The surface this antibody Fv covers is a run of strands and loops near the target's N-terminus, together with one side of a helix. The target is a PqqD family protein from Ignavibacteriota.

Target sequence: MSTFFIPENLAVSDSGFLFLPNTGETFSLNEMGRVIFRMLQQKRSEEEIIAEICSEYQVDRSIVSRDVDDFVSQLKNYSLIKVA

Starting design: VH: QVHLVQSGAEVKKPGASVKVSCKASGYTSTFELIHWVRQAPGQRLEWMGWIFIGGDTPRYSQKFQDRVTITRDTSASTAYMELSSLRSEDTAVYYCALADFESPHPDLDIWGQGTMVTVSS VL: DIVMTQSPDSLAVSLGERATINCKSSQNVPDRFNGINLLAWYQQKPGQPPKLLFYWASTRVSGVPDRFSGSGSGTDFTLTISSLQAEDVAVYYCHQNRRSPVTFGGGTKVEIK

Structure prediction before any mutation:
């Protein structure tokens, strides 16, 4: 069970751009990435995010779980979220 | 609809400082990043720095790092750029700019009118 | 820093003819998540601030005439004016917003031959 938090100084646009102030790097999010990131901003657990997506989009849980895991791993790799 | 209005032209002597203001008219502070860009007569656009309002931390071009200070006053909807130890080569038009928060991109679609700063002895 | 190199520095084109402006970056401009080219084009006329023409390399800002097109990806980008008009006389800048310090190209001055 992992708890995540968004770095305090990360700039996030409504249209899905992330701006990392430490490096000055800009990252784009596609539509599903924006959905997942918004739930992370709301401090939802990975399990809650997977459940919500499965419910709303009627997609197999195994597919959603893999995609969410991959996305969260990318965010951690670029220091765009942190593990509490 | 956001408009950026900058302070008027300034004439300065070498060694002085200048502080240019950039006031948002119709500004809602929904977008958090204000850039400063200058242009010497006949020269290219040159990025000086920005301030991320949510983080309250400016970031500067290395060329200007030790002479520029970018700040803002949220209550006045105004950003400032101060350049110290002025030299004749600092003669330029100084622009503030931002990306509209409602835009799908981070690029600069709202620009101030520019402030001419002339440095002469 | 990402260096943006434009060519040519100036370009003289007859009315109605094609103008082509190239921009090359020293590092990849696409973002690492979705590969979106964080490359913009600006037009600047004398005495005016720059005006955003394109974002994402090829997406036209509303109100920009159809004769303008942007293309390219990675490190090589092109702005094309298919049929030059008198009002297109300006300096054109590419700009990367992939990583701070965000940087402009040196500009390309477009004139009527």
């Amino acid at each position: 069970m992992s708890t995540f938090f968004i770095p305090e100084n990360l700039a996030v646009s409504d249209s899905g751009f992330l701006f990392l102030p430490n490096t000055g790097e800009t990252f784009s999010l596609n539509e599903m990435g924006r959905v997942i990131f918004r739930m992370l901003q709301q401090k939802r657990s990975e399990e809650e995010i997977i459940a919500e997506i499965c419910s709303e989009y009627q997609v197999d849980r195994s597919i959603v779980s893999r995609d969410v895991d991959d996305f969260v791993s990318q965010l951690k790799n670029y220091s765009l979220i942190k593990v509490a | 609809q956001v408009h950026l209005v900058q302070s008027g032209a300034e004439v300065k002597k070498p060694g002085a400082s200048v502080k240019v203001s950039c006031k948002a008219s119709g500004y809602t502070s929904t977008f958090e990043l204000i850039h400063w860009v200058r242009q010497a007569p006949g020269q290219r656009l040159e990025w000086m720095g920005w301030i991320f309002i949510g983080g309250d931390t400016p970031r500067y071009s290395q060329k200007f790092q030790d002479r520029v200070t970018i700040t803002r006053d949220t209550s006045a909807s105004t950003a400032y750029m101060e350049l110290s130890s002025l030299r004749s080569e600092d003669t330029a038009v100084y622009y503030c700019a931002l990306a509209d928060f409602e835009s799908p991109h981070p690029d600069l679609d709202i620009w101030g009118q520019g402030t001419m700063v002339t440095v002469s002895s | 820093d990402i260096v943006m190199t434009q060519s040519p520095d100036s370009l003289a084109v007859s009315l109605g003819e094609r103008a082509t402006i190239n921009c090359k970056s020293s590092q990849n401009v696409p973002d690492r998540f979705n590969g979106i080219n964080l490359l913009a084009w600006y037009q600047q006329k004398p005495g005016q601030p720059p005006k955003l023409l394109f974002y994402w390399a090829s997406t036209r800002v509303s109100g920009v005439p159809d004769r303008f097109s942007g293309s390219g990806s990675g490190t090589d980008f092109t702005l094309t004016i298919s049929s030059l008009q008198a009002e297109d006389v300006a300096v054109y800048y590419c700009h990367q917003n992939r990583r701070s310090p965000v940087t402009f190209g040196g500009g390309t001055k477009v004139e009527i031959k």

Residues are numbered sequentially along each chain, not by an antibody scheme. Every structure and every effect on binding described here is computed, not measured. Each variant is built from and compared with the incumbent, the best design so far.

## Variant 1

Q: How does heavy-chain Leu33His/Ser103Asn affect predicted binding?

A: Unfavourably: predicted binding suffers. In the incumbent, Leu33 in CDR-H1 rests against target Phe19, and Ser103 in CDR-H3 makes a backbone hydrogen bond to target Ser15. The variant cannot be placed reliably on the target. A polar histidine may suit Phe19 poorly, but the two mutations cannot be judged separately.

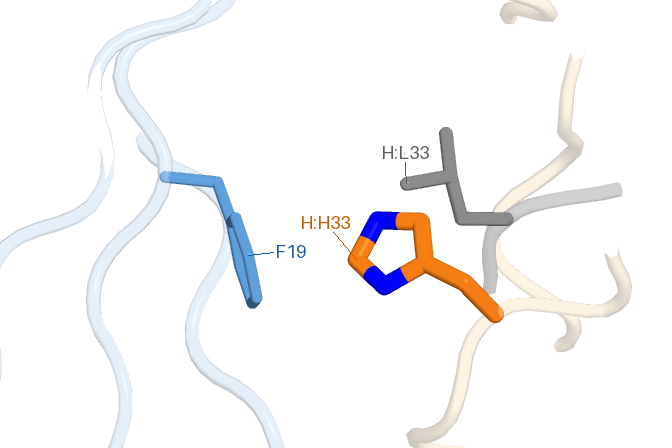
Heavy-chain Leu33His beside target Phe19, with the old side chain gray, the new one orange and the target's residues blue. Dashes in these pictures mark polar contacts in a single prediction; only those that persist from model to model count as bonds in the text.

## Variant 2

Q: What does heavy-chain Ser103Ala with light-chain Asn97Asp do to modelled binding?

A: It erodes predicted binding. The original residues make backbone hydrogen bonds, Ser103 to target Ser15 and Asn97, in CDR-L3, to target Thr26. No dependable pose emerges afterwards. A new negative charge near target Glu25 could be unwelcome, though either mutation may be responsible.

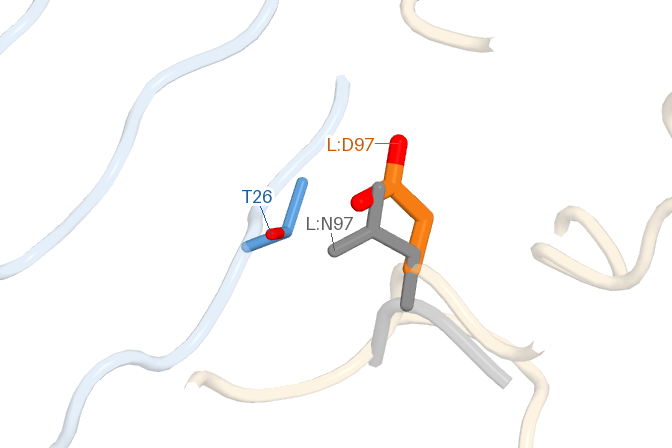
Light-chain Asn97Asp beside target Thr26.

## Variant 3

Q: Is light-chain Arg32Gln predicted to bind less well than the incumbent?

A: Yes, weaker binding is predicted. This CDR-L1 arginine forms a salt bridge with target Glu25 and lies against target Phe27 and Tyr78. Glutamine is shorter and neutral, and the variant's pose is uncertain. The site probably wants both the charge and the reach.

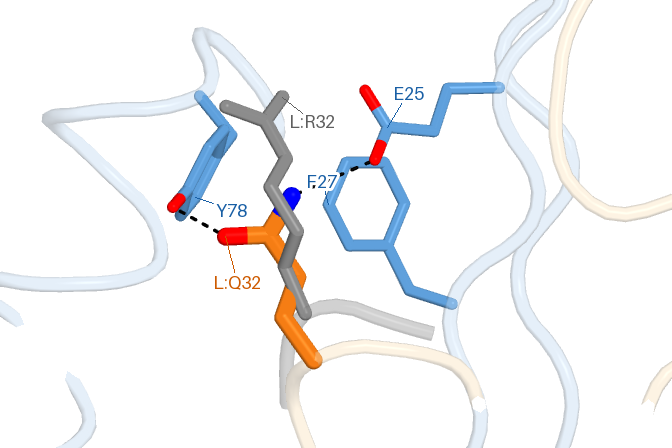
Light-chain Arg32Gln with target Glu25, Phe27 and Tyr78.

## Variant 4

Q: Is the design expected to be a worse binder after light-chain Asp31Asn?

A: Yes, it is predicted to bind worse. Asp31, also in CDR-L1, hydrogen-bonds to target Ser28 at both backbone and side chain. Asparagine keeps the shape but trades an accepting oxygen for a donating nitrogen and loses the charge. That may upset the bonding, though the new pose is too doubtful to show it.

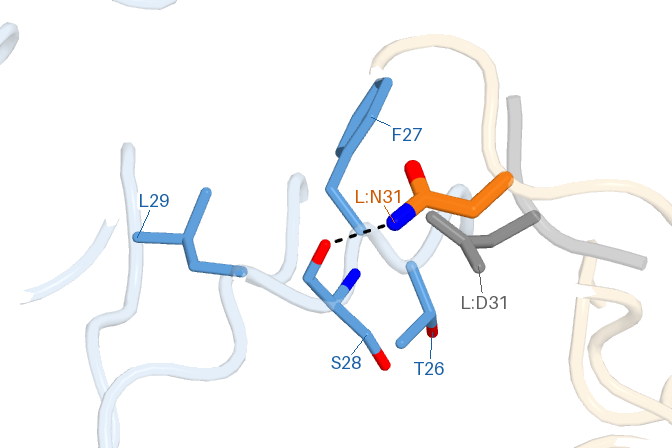
Light-chain Asp31Asn with target Thr26, Phe27, Ser28 and Leu29.

## Variant 5

Q: What is the expected outcome of light-chain Arg99Gly?

A: Binding is expected to be impaired. Arg99 in CDR-L3 lies against target Glu25 without forming a salt bridge. With glycine, no arrangement is convincing. Removing the side chain presumably gives up that packing and may loosen the loop.

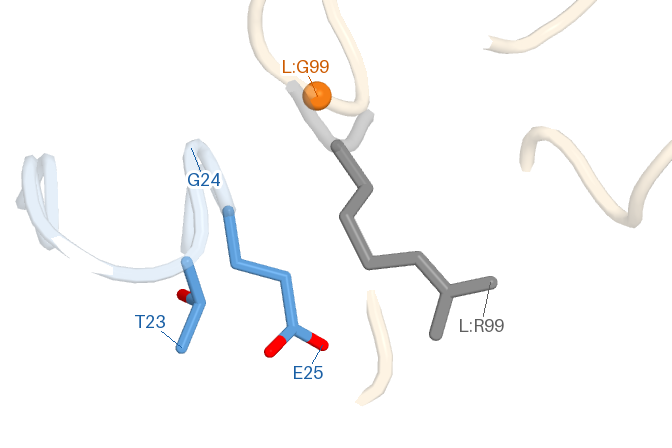
Light-chain Arg99Gly with target Thr23, Gly24 and Glu25.

## Variant 6

Q: Is heavy-chain Phe31Leu with light-chain Arg99Ile predicted to make a stronger binder?

A: Yes, stronger in the prediction, and it becomes the incumbent. Heavy-chain position 31, in CDR-H1, has no persistent contact with the target before or after. Ile99 lies against target Glu25 as the arginine did, while light-chain Asn34 loses a hydrogen bond to target Ser28. These contacts do not explain the gain, and this variant alone cannot assign it to either mutation.

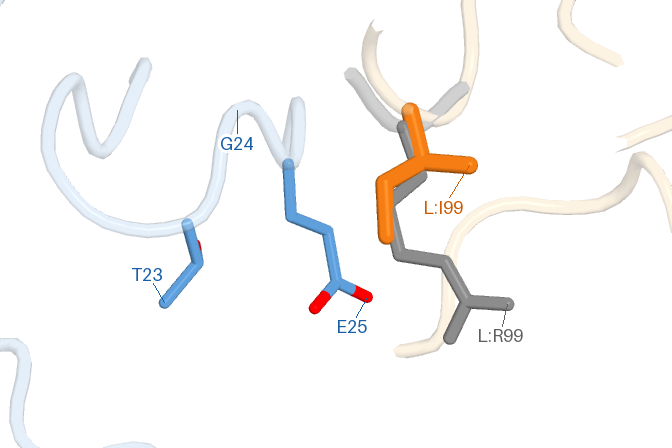
Light-chain Arg99Ile with target Thr23, Gly24 and Glu25.

## Variant 7

Q: How would one characterise the effect of light-chain Ile99Arg?

A: As unfavourable: computed binding suffers. The restored arginine replaces simple packing with a salt bridge to target Glu25 and a hydrogen bond to the backbone of target Thr23, while heavy-chain Trp50 loses touch with target Pro21. Because heavy-chain Leu31 stays, this reversal isolates position 99 and favours isoleucine. A compact, branched side chain may steady the loop better than flexible arginine or glycine. Added polar bonds need not repay the cost of shedding water.

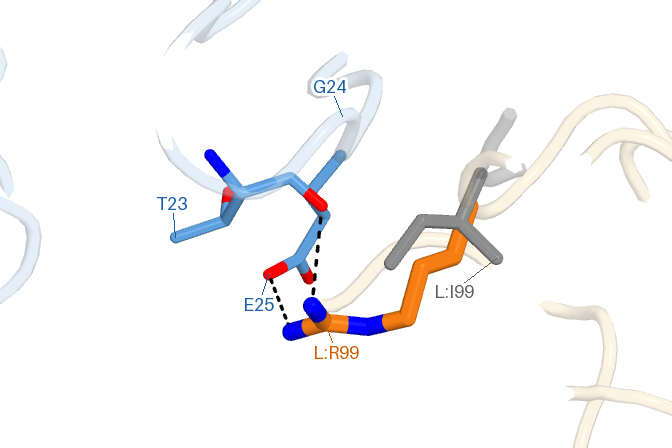
Light-chain Ile99Arg with target Thr23, Gly24 and Glu25.

## Variant 8

Q: How does light-chain Phe33Leu change computed binding?

A: It boosts predicted binding and is carried forward. This CDR-L1 residue sits in a largely hydrophobic patch between target Phe27 and the helix bearing Phe71, Gln74, Leu75 and Tyr78. Leucine keeps all of these neighbours and gives up only target Leu29. The smaller side chain may fit with less strain than the rigid ring.

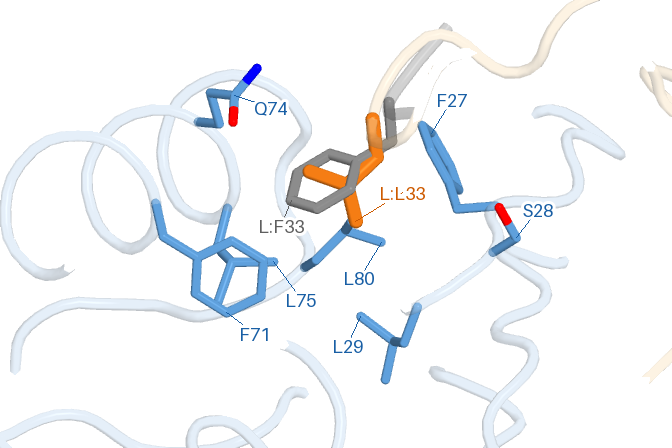
Light-chain Phe33Leu among target Phe27, Leu29, Phe71, Gln74, Leu75 and Leu80.

## Variant 9

Q: Is weaker binding expected from light-chain Arg98Gly?

A: Yes, far weaker binding is predicted. Arg98 in CDR-L3 forms a salt bridge with target Glu25 and pairs backbone to backbone with target Thr26. The glycine variant finds no trustworthy pose. Lost charge and a floppier backbone are both plausible causes.

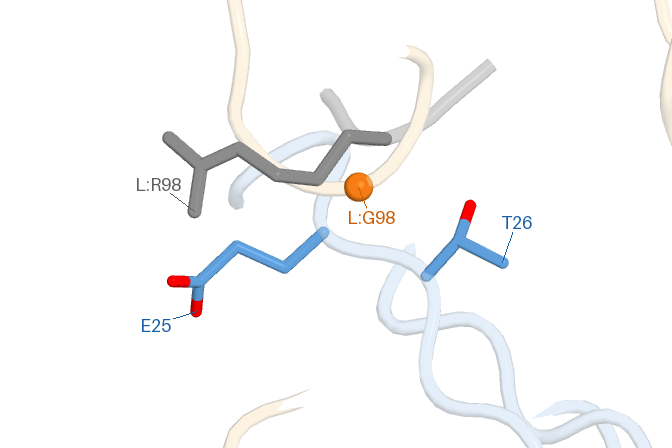
Light-chain Arg98Gly with target Glu25 and Thr26.

## Variant 10

Q: Is light-chain Arg98Ala predicted to be a worse binder than the incumbent?

A: Yes, it is modelled to bind far worse. Alanine keeps the backbone bond to target Thr26 but cannot form the salt bridge. Heavy-chain Phe101 gains contact with target Phe17, yet hydrogen bonds from heavy-chain Ser103 to target Ser15 and light-chain Asp31 to target Ser28 disappear, as does light-chain Ile99's contact with target Glu25. Since alanine and glycine both fare so badly, the arginine side chain itself appears to anchor the interface.

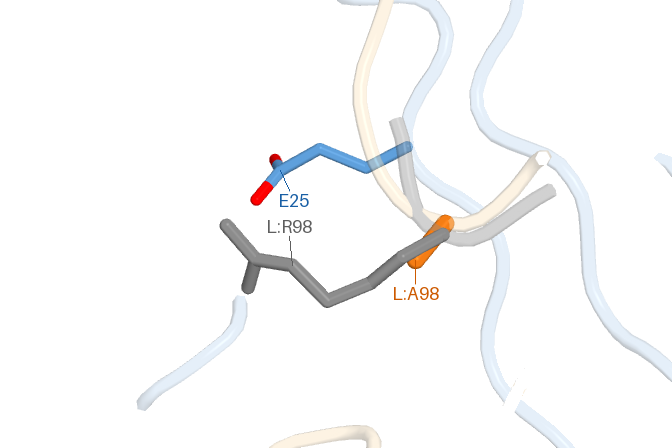
Light-chain Arg98Ala beside target Glu25.

## Variant 11

Q: What binding should we expect from light-chain Ser100Thr?

A: It is expected to be comparable to that of the incumbent, which stays. Both residues at this CDR-L3 position nestle against target Gly24 and bond to it backbone to backbone. That bond needs no particular side chain, and the extra methyl group seems to be tolerated.

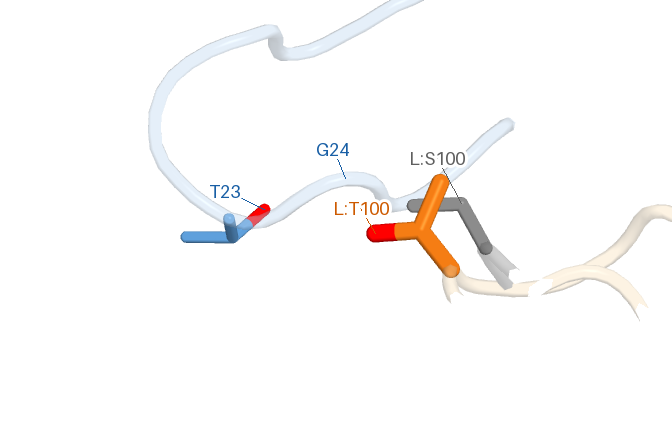
Light-chain Ser100Thr with target Thr23 and Gly24.

## Variant 12

Q: Is heavy-chain Pro106Ala modelled as a stronger binder than the incumbent?

A: No, it is predicted to be weaker. Pro106 in CDR-H3 touches target Phe17 and Thr26, whereas alanine reaches only Phe17. Heavy-chain Arg59 gains contact with target Phe19, but heavy-chain Ser103 loses its bond to target Ser15 and light-chain Ile36 slips off target Ser28. The proline ring probably both fills space and holds the loop in shape.

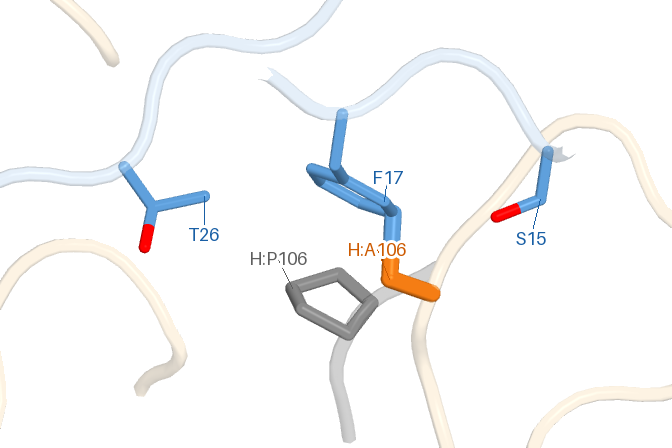
Heavy-chain Pro106Ala with target Ser15, Phe17 and Thr26.

## Variant 13

Q: What effect does heavy-chain Gly55Gln have on modelled binding?

A: A favourable one: predicted binding improves, giving a new incumbent. The CDR-H2 glycine makes no lasting contact. Glutamine reaches target Asn9, lying against it and hydrogen-bonding to its backbone, and heavy-chain Phe101 gains contact with target Phe17. A long, neutral amide seems well suited to an exposed loop with backbone groups available.

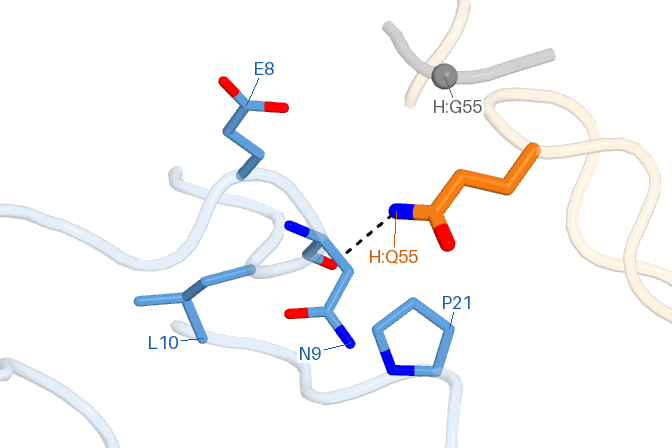
Heavy-chain Gly55Gln with target Glu8, Asn9, Leu10 and Pro21.

## Variant 14

Q: Briefly, what does light-chain Ala57Gly do to computed binding?

A: It leaves predicted binding about as it is, and is not kept. Neither residue at this CDR-L2 position engages the target consistently, so the methyl group apparently matters little to the interface.

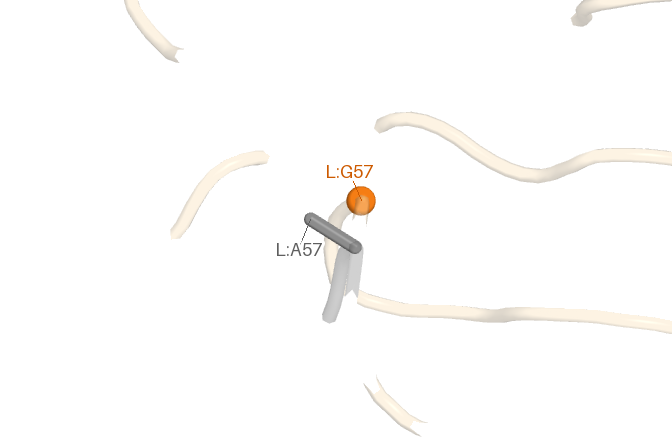
Light-chain Ala57Gly, with no target residue near enough to draw.

## Variant 15

Q: Is heavy-chain Phe52Leu expected to bind less well?

A: No, comparable binding is predicted, and the incumbent stands. Phe52 in CDR-H2 spans target Ala11, Phe19 and Pro21. Leucine retains only Pro21, and heavy-chain Phe101 loses contact with target Thr26. The contacts do not explain why this costs so little, but an aromatic ring seems dispensable here.

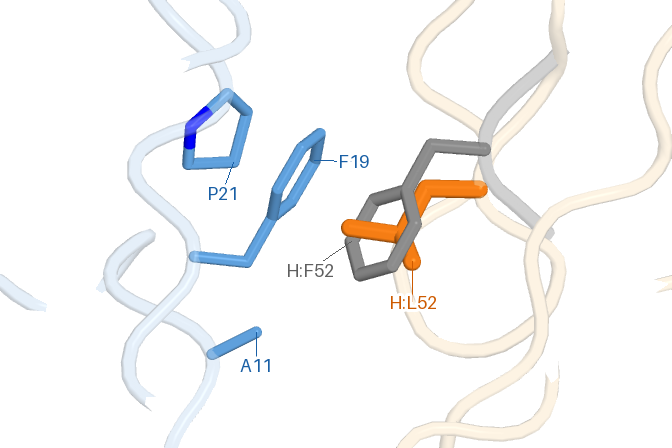
Heavy-chain Phe52Leu with target Ala11, Phe19 and Pro21.

## Variant 16

Q: Is the design predicted to bind worse after heavy-chain Ile34Leu?

A: Yes, it is computed to bind worse. Neither side chain at this CDR-H1 position holds a contact with the target. Elsewhere, light-chain Asn97 gains a backbone bond to target Thr26, while heavy-chain Leu31 and Trp50 lose touch with target Ser13 and Pro21 respectively, and heavy-chain Arg59 loses its bond to target Asn22. Altered packing within the antibody may shift the neighbouring loops.

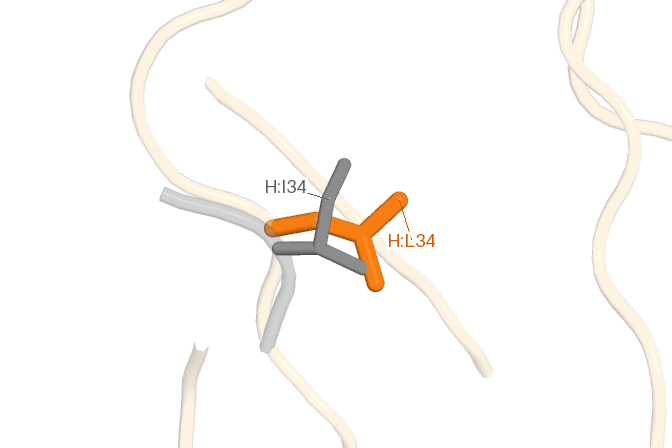
Heavy-chain Ile34Leu, with the old binder laid onto the new pose and no target residue near enough to draw.

## What the target wants

The best design overall is variant 13, carrying heavy-chain Phe31Leu/Gly55Gln and light-chain Phe33Leu/Arg99Ile. It is predicted to bind far better than the starting design, and its interface is modelled with confidence.

Final design: VH: QVHLVQSGAEVKKPGASVKVSCKASGYTSTLELIHWVRQAPGQRLEWMGWIFIGQDTPRYSQKFQDRVTITRDTSASTAYMELSSLRSEDTAVYYCALADFESPHPDLDIWGQGTMVTVSS VL: DIVMTQSPDSLAVSLGERATINCKSSQNVPDRLNGINLLAWYQQKPGQPPKLLFYWASTRVSGVPDRFSGSGSGTDFTLTISSLQAEDVAVYYCHQNRISPVTFGGGTKVEIK

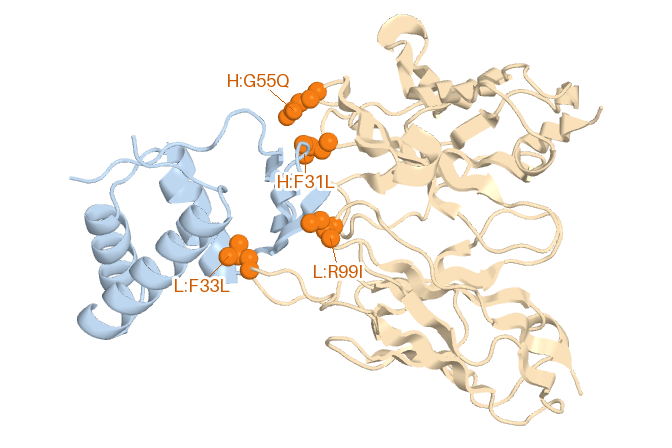
The whole final complex, with the target pale blue, the binder pale orange and the side chains that differ from the start as orange spheres.

The predictions favour a light chain that grips the target strand from Gly24 to Ser28. Target Glu25 calls for arginines at light-chain 98 and 32, while neighbouring position 99 does better with isoleucine. Target Ser28 prefers aspartate to asparagine at light-chain 31. The patch between target Phe27 and the helix favours leucine over phenylalanine at light-chain 33, and light-chain 100, bonding through its backbone, accepts serine or threonine.

On the heavy chain, the predictions favour nonpolar cover for target Phe17 and Phe19, with proline at 106 and either phenylalanine or leucine at 52. Glutamine at 55 extends the interface to target Asn9, and isoleucine at 34 appears to give support from behind.

The predictions argue most strongly against stripping the side chain from light-chain Arg98. They also discourage neutralising light-chain Asp31 or Arg32, putting glycine at light-chain 99, and assuming that an extra salt bridge or a conservative swap is harmless. Heavy-chain Leu33 and Ser103 and light-chain Asn97 are tested only in paired mutations, so the case for keeping each is less certain.